The target was ClpS from Saprospiraceae, an adaptor of the ATP-dependent Clp protease. The site was largely helical, with an adjoining loop, and the binder was an antibody Fv.

Target sequence: MSTFSFSSYESEEVLLDETTTIDQQELIVYNDDHNTFEWVINCFVDVLRHTQEQAEQLSYMIHFTGKASVKIGSYIMLKPFKEALTDKGLSVVIS

Starting design: VH: EVQLVQSGAEVKKPGASVKVSCKASGYTSTNDYMHWVRQAPGQGLEWMGRIYIGNGNTNYAQKFQGRVTMTRDTSISTAYMELSRLRSDDTAVYYCARKLAEYWGQGTLVTVSS VL: QSVLTQPPSVSEAPRQRVTISCSGSSSIFGRFSIHWYQQLPGKAPKLLIYYYNNRLAGVSDRFSGSKSGTSASLAISGLQSEDEADYYCAALQSSLSDVVFGGGTKLTVL

Modelled complex:
């Protein structure tokens, strides 16, 4: 609601997205020379918990446009995803 | 920017072979497919196959298996499609296309007539 | 016979909306995805819509795609004379190892 008090049970959920908006970064995957479509799709499902359809769509976007933003969030939130995808051989940056 | 420039039109007799080239410029990655698609006069698009530029691995449409060979020479950024044992119904415009996206060659007319 | 079935032609008046269908077997729609190409007269084809409903950069929002069961559709709203072209659906396997074009649909703007 509009009131933020120390005793409010809605304080965490009601917090405006102002900090997340300021901290919004993108996890970007680039097309690469080594990975099959199936591997990239499986990485997105396993690491990012995308649906099969979302992972396919993003993999086609990477193929046709060279890159795609696959997740948005703060650096701290994105870093473990970047590291996991990089360990699986994908070309990944946070920007 | 990517440009695909194909070799010029060819006239062949039945039984001969034709080899069409497709030279890429602005081409920076070998993690890329080159597709070959043909279109007979007044007809639709027909996928013939593709080659992975990185390692030369190919996949051909079943209709062309045994008659088509796709190769590439990465040192000159050029892909090739060779079709053998030509017959009159092979008369078509032959296109190369990168990723089947907006990057298509201009087409090469191959006419097969006695 | 094409694995993907499109109407051979469609026509509609300027500023109206037209829909072009693309249908196939459940095995195609379970393993392949549908993409849409425009071929203007005398030109090479160009990709408009990838993976059912994603417009490629630079493609007008008058073009949209959708999927229902074993059918996909391309819709063009606000028809203009420059939309007169042949339109192809294509089934692409996720590996790009196998590709099938539909028979094509000639669009006439009356």
């Amino acid at each position: 609601m509009s009131t933020f008090s120390f005793s409010s049970y809605e304080s965490e959920e009601v917090l405006l997205d102002e900090t997340t908006t300021i901290d919004q970064q993108e996890l970007i995957v680039y097309n690469d020379d080594h990975n099959t479509f199936e591997w990239v799709i499986n990485c997105f499902v396993d690491v990012l918990r995308h649906t099969q359809e979302q992972a396919e769509q993003l993999s086609y976007m990477i193929h046709f446009t060279g890159k795609a933003s696959v997740k948005i969030g703060s650096y701290i939130m994105l870093k473990p995803f970047k590291e996991a995808l990089t360990d699986k051989g994908l070309s990944v940056v946070i920007s | 920017e990517v440009q695909l420039v194909q070799s010029g039109a060819e006239v062949k007799k039945p039984g001969a072979s034709v080899k069409v080239s497709c030279k890429a410029s602005g081409y920076t990655s070998t993690n890329d497919y080159m597709h070959w698609v043909r279109q007979a006069p007044g007809q639709g698009l027909e996928w013939m196959g593709r080659i992975y530029i990185g390692n030369g691995n190919t996949n051909y449409a079943q209709k062309f298996q045994g008659r088509v060979t796709m190769t590439r020479d990465t040192s000159i950024s050029t892909a090739y499609m060779e079709l053998s044992r030509l017959r009159s119904d092979d008369t078509a415009v032959y296109y190369c296309a990168r990723k089947l996206a907006e990057y298509w060659g201009q087409g090469t007319l191959v006419t097969v007539s006695s | 016979q094409s694995v993907l079935t499109q109407p051979p032609s469609v026509s509609e008046a300027p500023r109206q909306r037209v829909t072009i269908s693309c249908s196939g077997s459940s095995s195609i729609f379970g393993r392949f995805s549908i993409h849409w190409y425009q071929q203007l007269p005398g030109k090479a084809p160009k990709l408009l819509i990838y993976y059912y409903n994603n417009r490629l950069a630079g493609v007008s929002d008058r073009f949209s795609g959708s999927k229902s069961g074993t059918s996909a559709s391309l819709a063009i709203s606000g028809l203009q004379s420059e939309d007169e072209a042949d339109y192809y659906c294509a089934a692409l396997q996720s590996s790009l190892s196998d590709v099938v074009f539909g028979g094509g649909t000639k669009l006439t703007v009356l």

The site comprised loop residues D33 to T36 and helical residues F37, E38, I41, E53, E56, Q57, Y60, M61, H63, F64 and T65. Numbering is sequential along each chain; binder residues are marked VH or VL, and unmarked residues belong to the target. All structures and binding changes were computed, and none was checked by measurement. Each step modified the best design so far, called the parent.

## Step 1: VH N55D/VL Y50W

VH N55, in CDR-H2, had no steady target contact, while framework residue VL Y50 packed against Y60, M61 and F64. The predicted effect of the pair was to weaken binding, and the parent was kept. The complex could not be modelled with confidence. Tryptophan may have crowded the interface, but the changes were not separated.

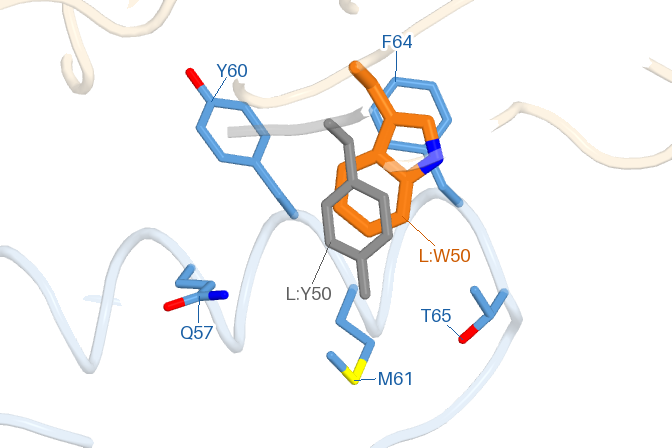
VL Y50W beside Y60, M61 and F64, with the old side chain gray, the new one orange and target residues blue. Dashes in these pictures mark polar contacts in a single prediction; only those that persist from model to model count as bonds in the text.

## Step 2: VH L100Y/VL Y51F

VH L100, in CDR-H3, only grazed F64. VL Y51, in CDR-L2, hydrogen-bonded to E56 and lay against E56, Q57 and Y60. Following these changes, predicted binding was enhanced, and both were carried forward.

VH Y100 packed against F37, Y60, H63 and F64, while VL F51 gave up the hydrogen bond but also reached E53. VH E102 gained a hydrogen bond to H63, and VL K67 a salt bridge with E53. Filling the aromatic cluster plausibly helped, although neither change could be credited alone.

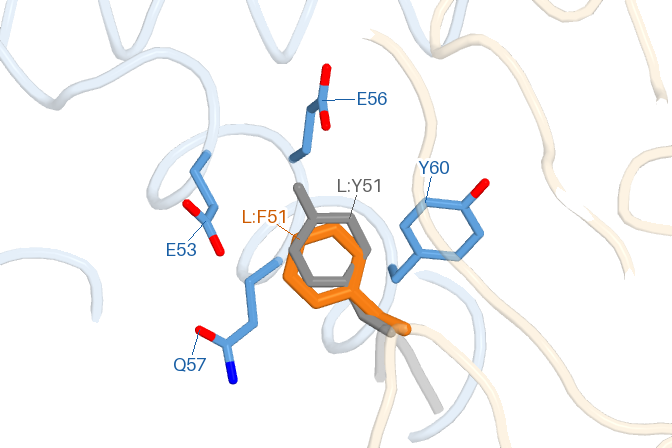
VL Y51F with E53, E56, Q57 and Y60.

## Step 3: VH Y100F

VH Y100 sat among F37, Y60, H63 and F64. When its hydroxyl was removed, the modelled complex was tighter, and this design became the parent. Phenylalanine kept the same partners, and VH N31 gained a hydrogen bond to the D33 backbone. The hydroxyl had probably been costly to bury in these largely nonpolar surroundings.

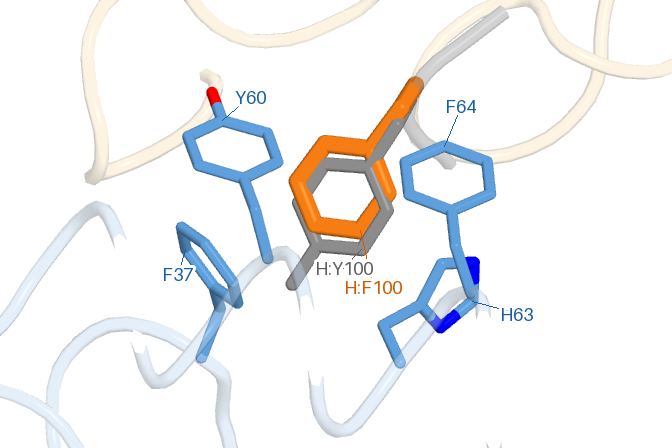
VH Y100F with F37, Y60, H63 and F64.

## Step 4: VL S33W/L92F

VL S33, in CDR-L1, hydrogen-bonded to Y60, which VL L92, in CDR-L3, only brushed. With both changes, the binder was expected to bind less tightly, and the pair was discarded. VL W33 packed against E53, E56 and Y60 and hydrogen-bonded to E56, while VL F92 remained peripheral. The VL K67 salt bridge disappeared, perhaps displaced by the bulky indole.

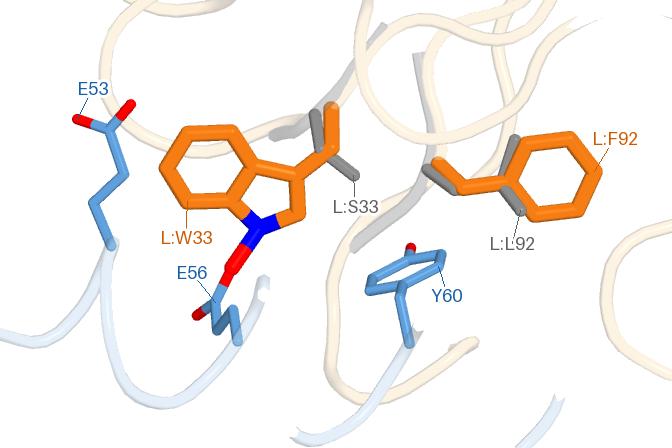
VL S33W/L92F with E53, E56 and Y60.

## Step 5: VH F100W/VL F51Y

VH F100 occupied the aromatic cluster, and VL F51 lay along E53, E56, Q57 and Y60. Applied to the parent, the pair strongly disfavored predicted binding and was dropped. VL Y51 hydrogen-bonded to E56 and the E53 backbone, but VH W100 held no steady target contact. Tryptophan may have been too large for the cluster, though its effect was not isolated.

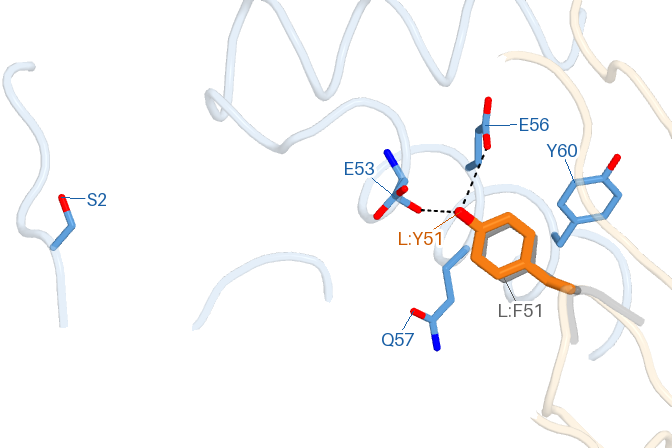
VL F51Y with E53, E56, Q57 and Y60.

## Step 6: VH S29R

VH S29, in CDR-H1, rested against D33 and hydrogen-bonded to its backbone. Under this change, computed affinity moved downward, so serine stayed. Arginine hydrogen-bonded to the target's N31 and D32 backbone, but formed no salt bridge with the acidic loop. The VL H35 bond to Y60 and the VL K67 salt bridge were lost, suggesting that the long side chain shifted the binder.

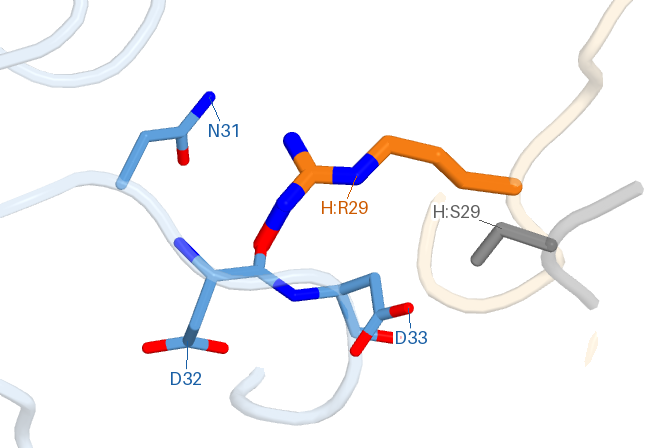
VH S29R with target residues N31, D32 and D33.

## Step 7: VL S95D

VL S95, in CDR-L3, made only slight contact with E38. The expected effect of aspartate was to weaken binding, and it was not retained. The contact remained marginal, so repulsion between neighboring carboxylates was a plausible cause.

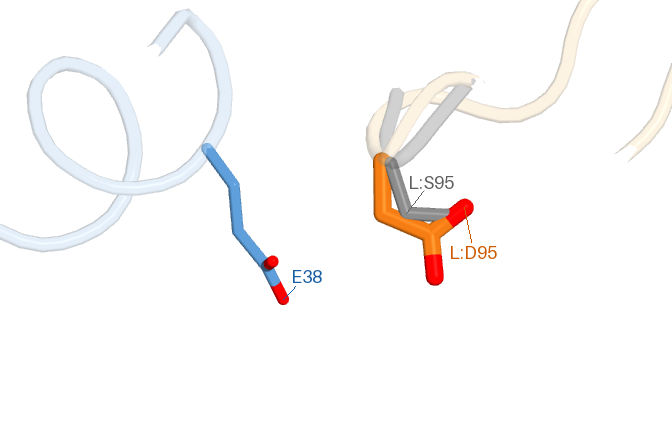
VL S95D with E38.

## Step 8: VL L92F

VL L92 lay at the edge of Y60. Following this change alone, predicted binding was greatly enhanced, and the design became the parent.

Phenylalanine itself still hardly reached Y60, so direct contact did not explain the gain. VL S94 gained a hydrogen bond to E56, VH N31 met H34, and VL S33 exchanged its hydrogen bond to Y60 for packing. The ring may have supported the surrounding loops. The result also implicated VL S33W in the decline at step 4.

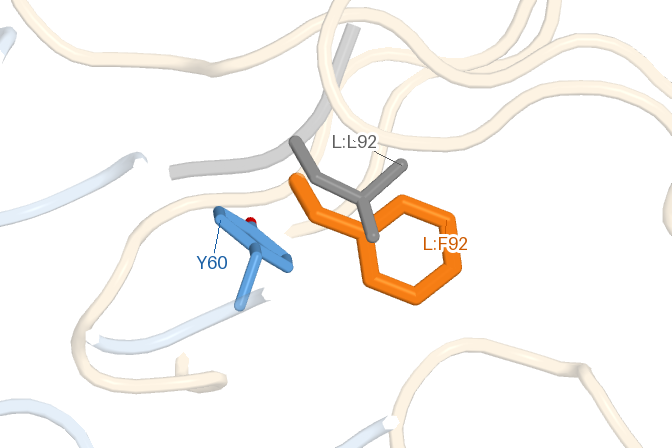
VL L92F with Y60.

## Step 9: VH E102K

VH E102, in CDR-H3, hydrogen-bonded to H63 and packed against F64. When lysine was introduced, the modelled complex was much weaker, and the parent stood. The F64 contact survived, but the H63 bond did not, and CDR-H1 lost its bonds to the D33 backbone. Lysine presumably failed because it could not accept a hydrogen bond from histidine.

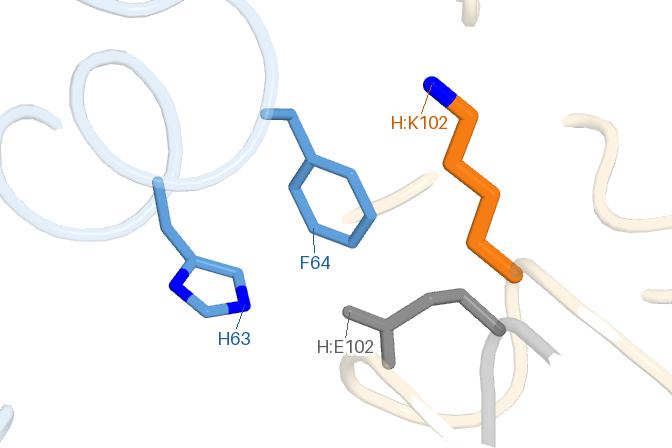
VH E102K with H63 and F64.

## Step 10: VH E102Q

The same glutamate, contacting H63 and F64, was next replaced by its amide. With glutamine, the binder was expected to bind far less tightly, and the change was rejected. The bonds to H63 and the D33 backbone again vanished while F64 packing remained. Since glutamine has nearly the same shape and can accept hydrogen bonds, the charged carboxylate itself appeared to matter.

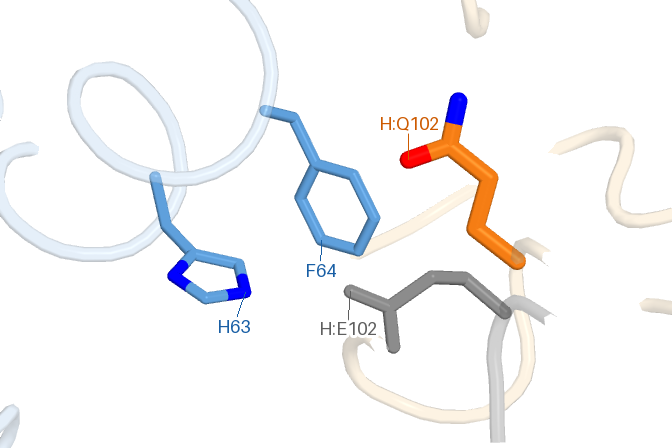
VH E102Q with H63 and F64.

## Step 11: VH F100L

VH F100 contacted F37, Y60, H63 and F64. Applied to the parent, the return to leucine strongly disfavored predicted binding, so phenylalanine stayed. Leucine reached F37, Y60 and F64 but missed H63, and VL H35 lost its bond to Y60. Hydrophobicity alone seemed insufficient, and a flat ring probably filled the space better.

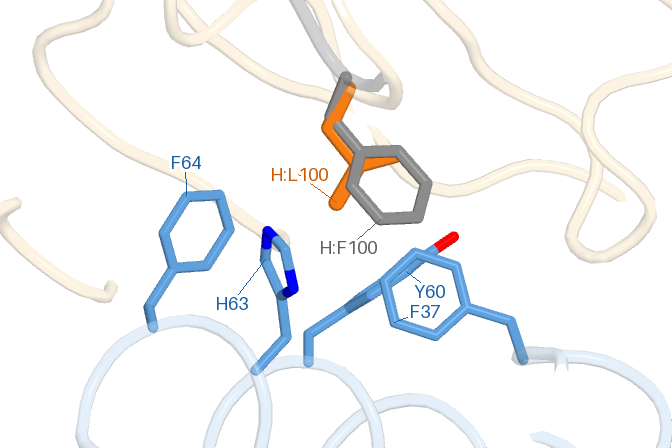
VH F100L with F37, Y60, H63 and F64.

## Step 12: VL S33N/F51M

VL S33 packed against Y60, and VL F51 against E56, Q57 and Y60. Under these changes, computed affinity fell, and neither was kept. Both positions retained their partners, and VL N33 added a hydrogen bond to E56, so the contacts did not account for the decline. Flexible methionine may have packed less well than a ring, but it was not tested alone.

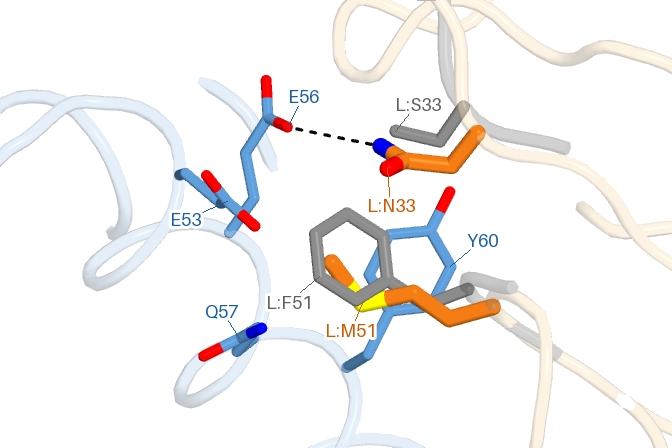
VL S33N/F51M with E53, E56, Q57 and Y60.

## Step 13: VL L56R

VL L56, in CDR-L2, rested against F64. With arginine, binding was predicted to be about the same, and the parent was retained. Arginine made no steady target contact, while VL N54 gained a hydrogen bond to Q57. The leucine contact was apparently minor, or its loss was offset.

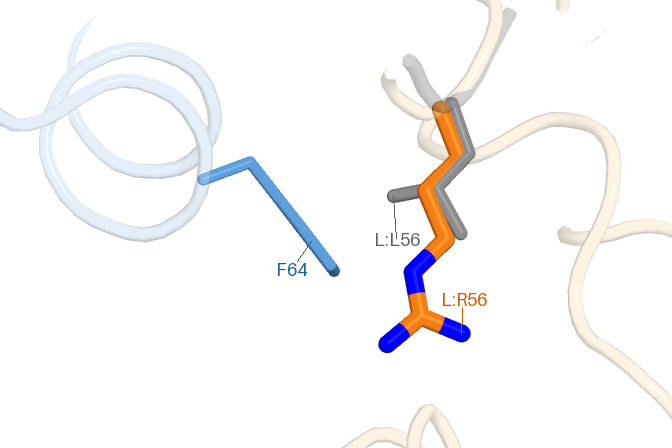
VL L56R with F64.

## Step 14: VH E102V

VH E102 supplied the hydrogen bond to H63 and lay against F64. Following its replacement by valine, predicted binding was sharply reduced, and the change was discarded. No reliable arrangement of the complex emerged. Like lysine and glutamine, valine lacked the carboxylate that H63 seemed to favor.

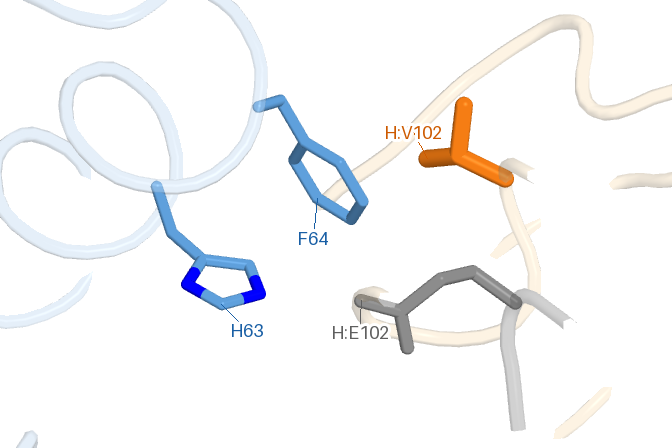
VH E102V with H63 and F64.

## Step 15: VL H35N

VL H35, in CDR-L1, both hydrogen-bonded to Y60 and packed against it. When asparagine was introduced, the modelled complex was weaker, so histidine stayed. Asparagine scarcely reached Y60, although VL S33 regained a hydrogen bond to it. The smaller amide probably could not replace the ring's combination of reach and packing.

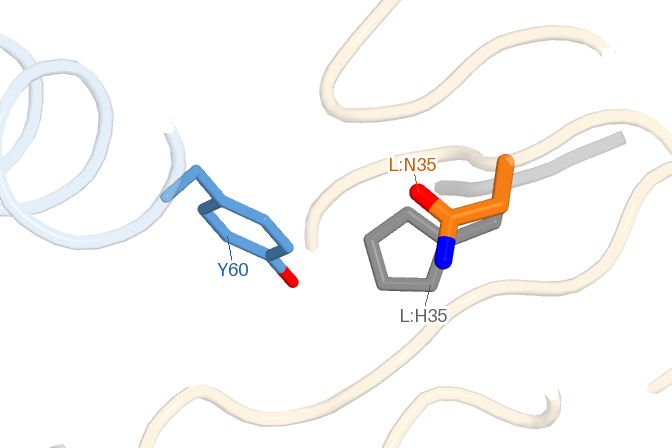
VL H35N with Y60.

## The final design and its site

The best design came from step 8 and differed from the start by VH L100F and VL Y51F/L92F. It was predicted to bind far more strongly, through a confidently modelled interface.

Final design: VH: EVQLVQSGAEVKKPGASVKVSCKASGYTSTNDYMHWVRQAPGQGLEWMGRIYIGNGNTNYAQKFQGRVTMTRDTSISTAYMELSRLRSDDTAVYYCARKFAEYWGQGTLVTVSS VL: QSVLTQPPSVSEAPRQRVTISCSGSSSIFGRFSIHWYQQLPGKAPKLLIYFYNNRLAGVSDRFSGSKSGTSASLAISGLQSEDEADYYCAAFQSSLSDVVFGGGTKLTVL

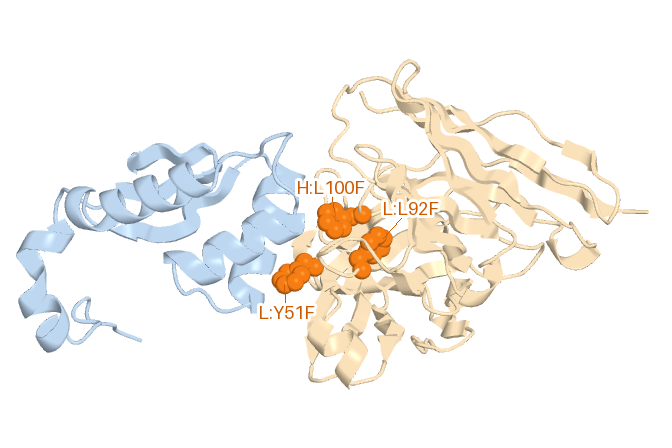
The final complex, with the target pale blue, the binder pale orange and side chains that differ from the start shown as orange spheres.

The predictions favored phenylalanine at VH 100, among F37, Y60, H63 and F64, and glutamate at VH 102 to engage H63. Around Y60 they favored histidine at VL 35 and, probably for indirect support, phenylalanine at VL 92. Tyrosine at VL 50, phenylalanine at VL 51 and serine at VL 33 completed this face, although their replacements were tested only in pairs. Serine was preferred to arginine at VH 29, beside the acidic loop, whereas VL 56 tolerated arginine.

The predictions argued against removing the VH 102 carboxylate, replacing the plain ring at VH 100, placing an acid near E38 or adding bulk at VL 33. Extra hydrogen bonds were no assurance of stronger predicted binding, and the site appeared to favor close aromatic packing supported by a few well-placed polar contacts.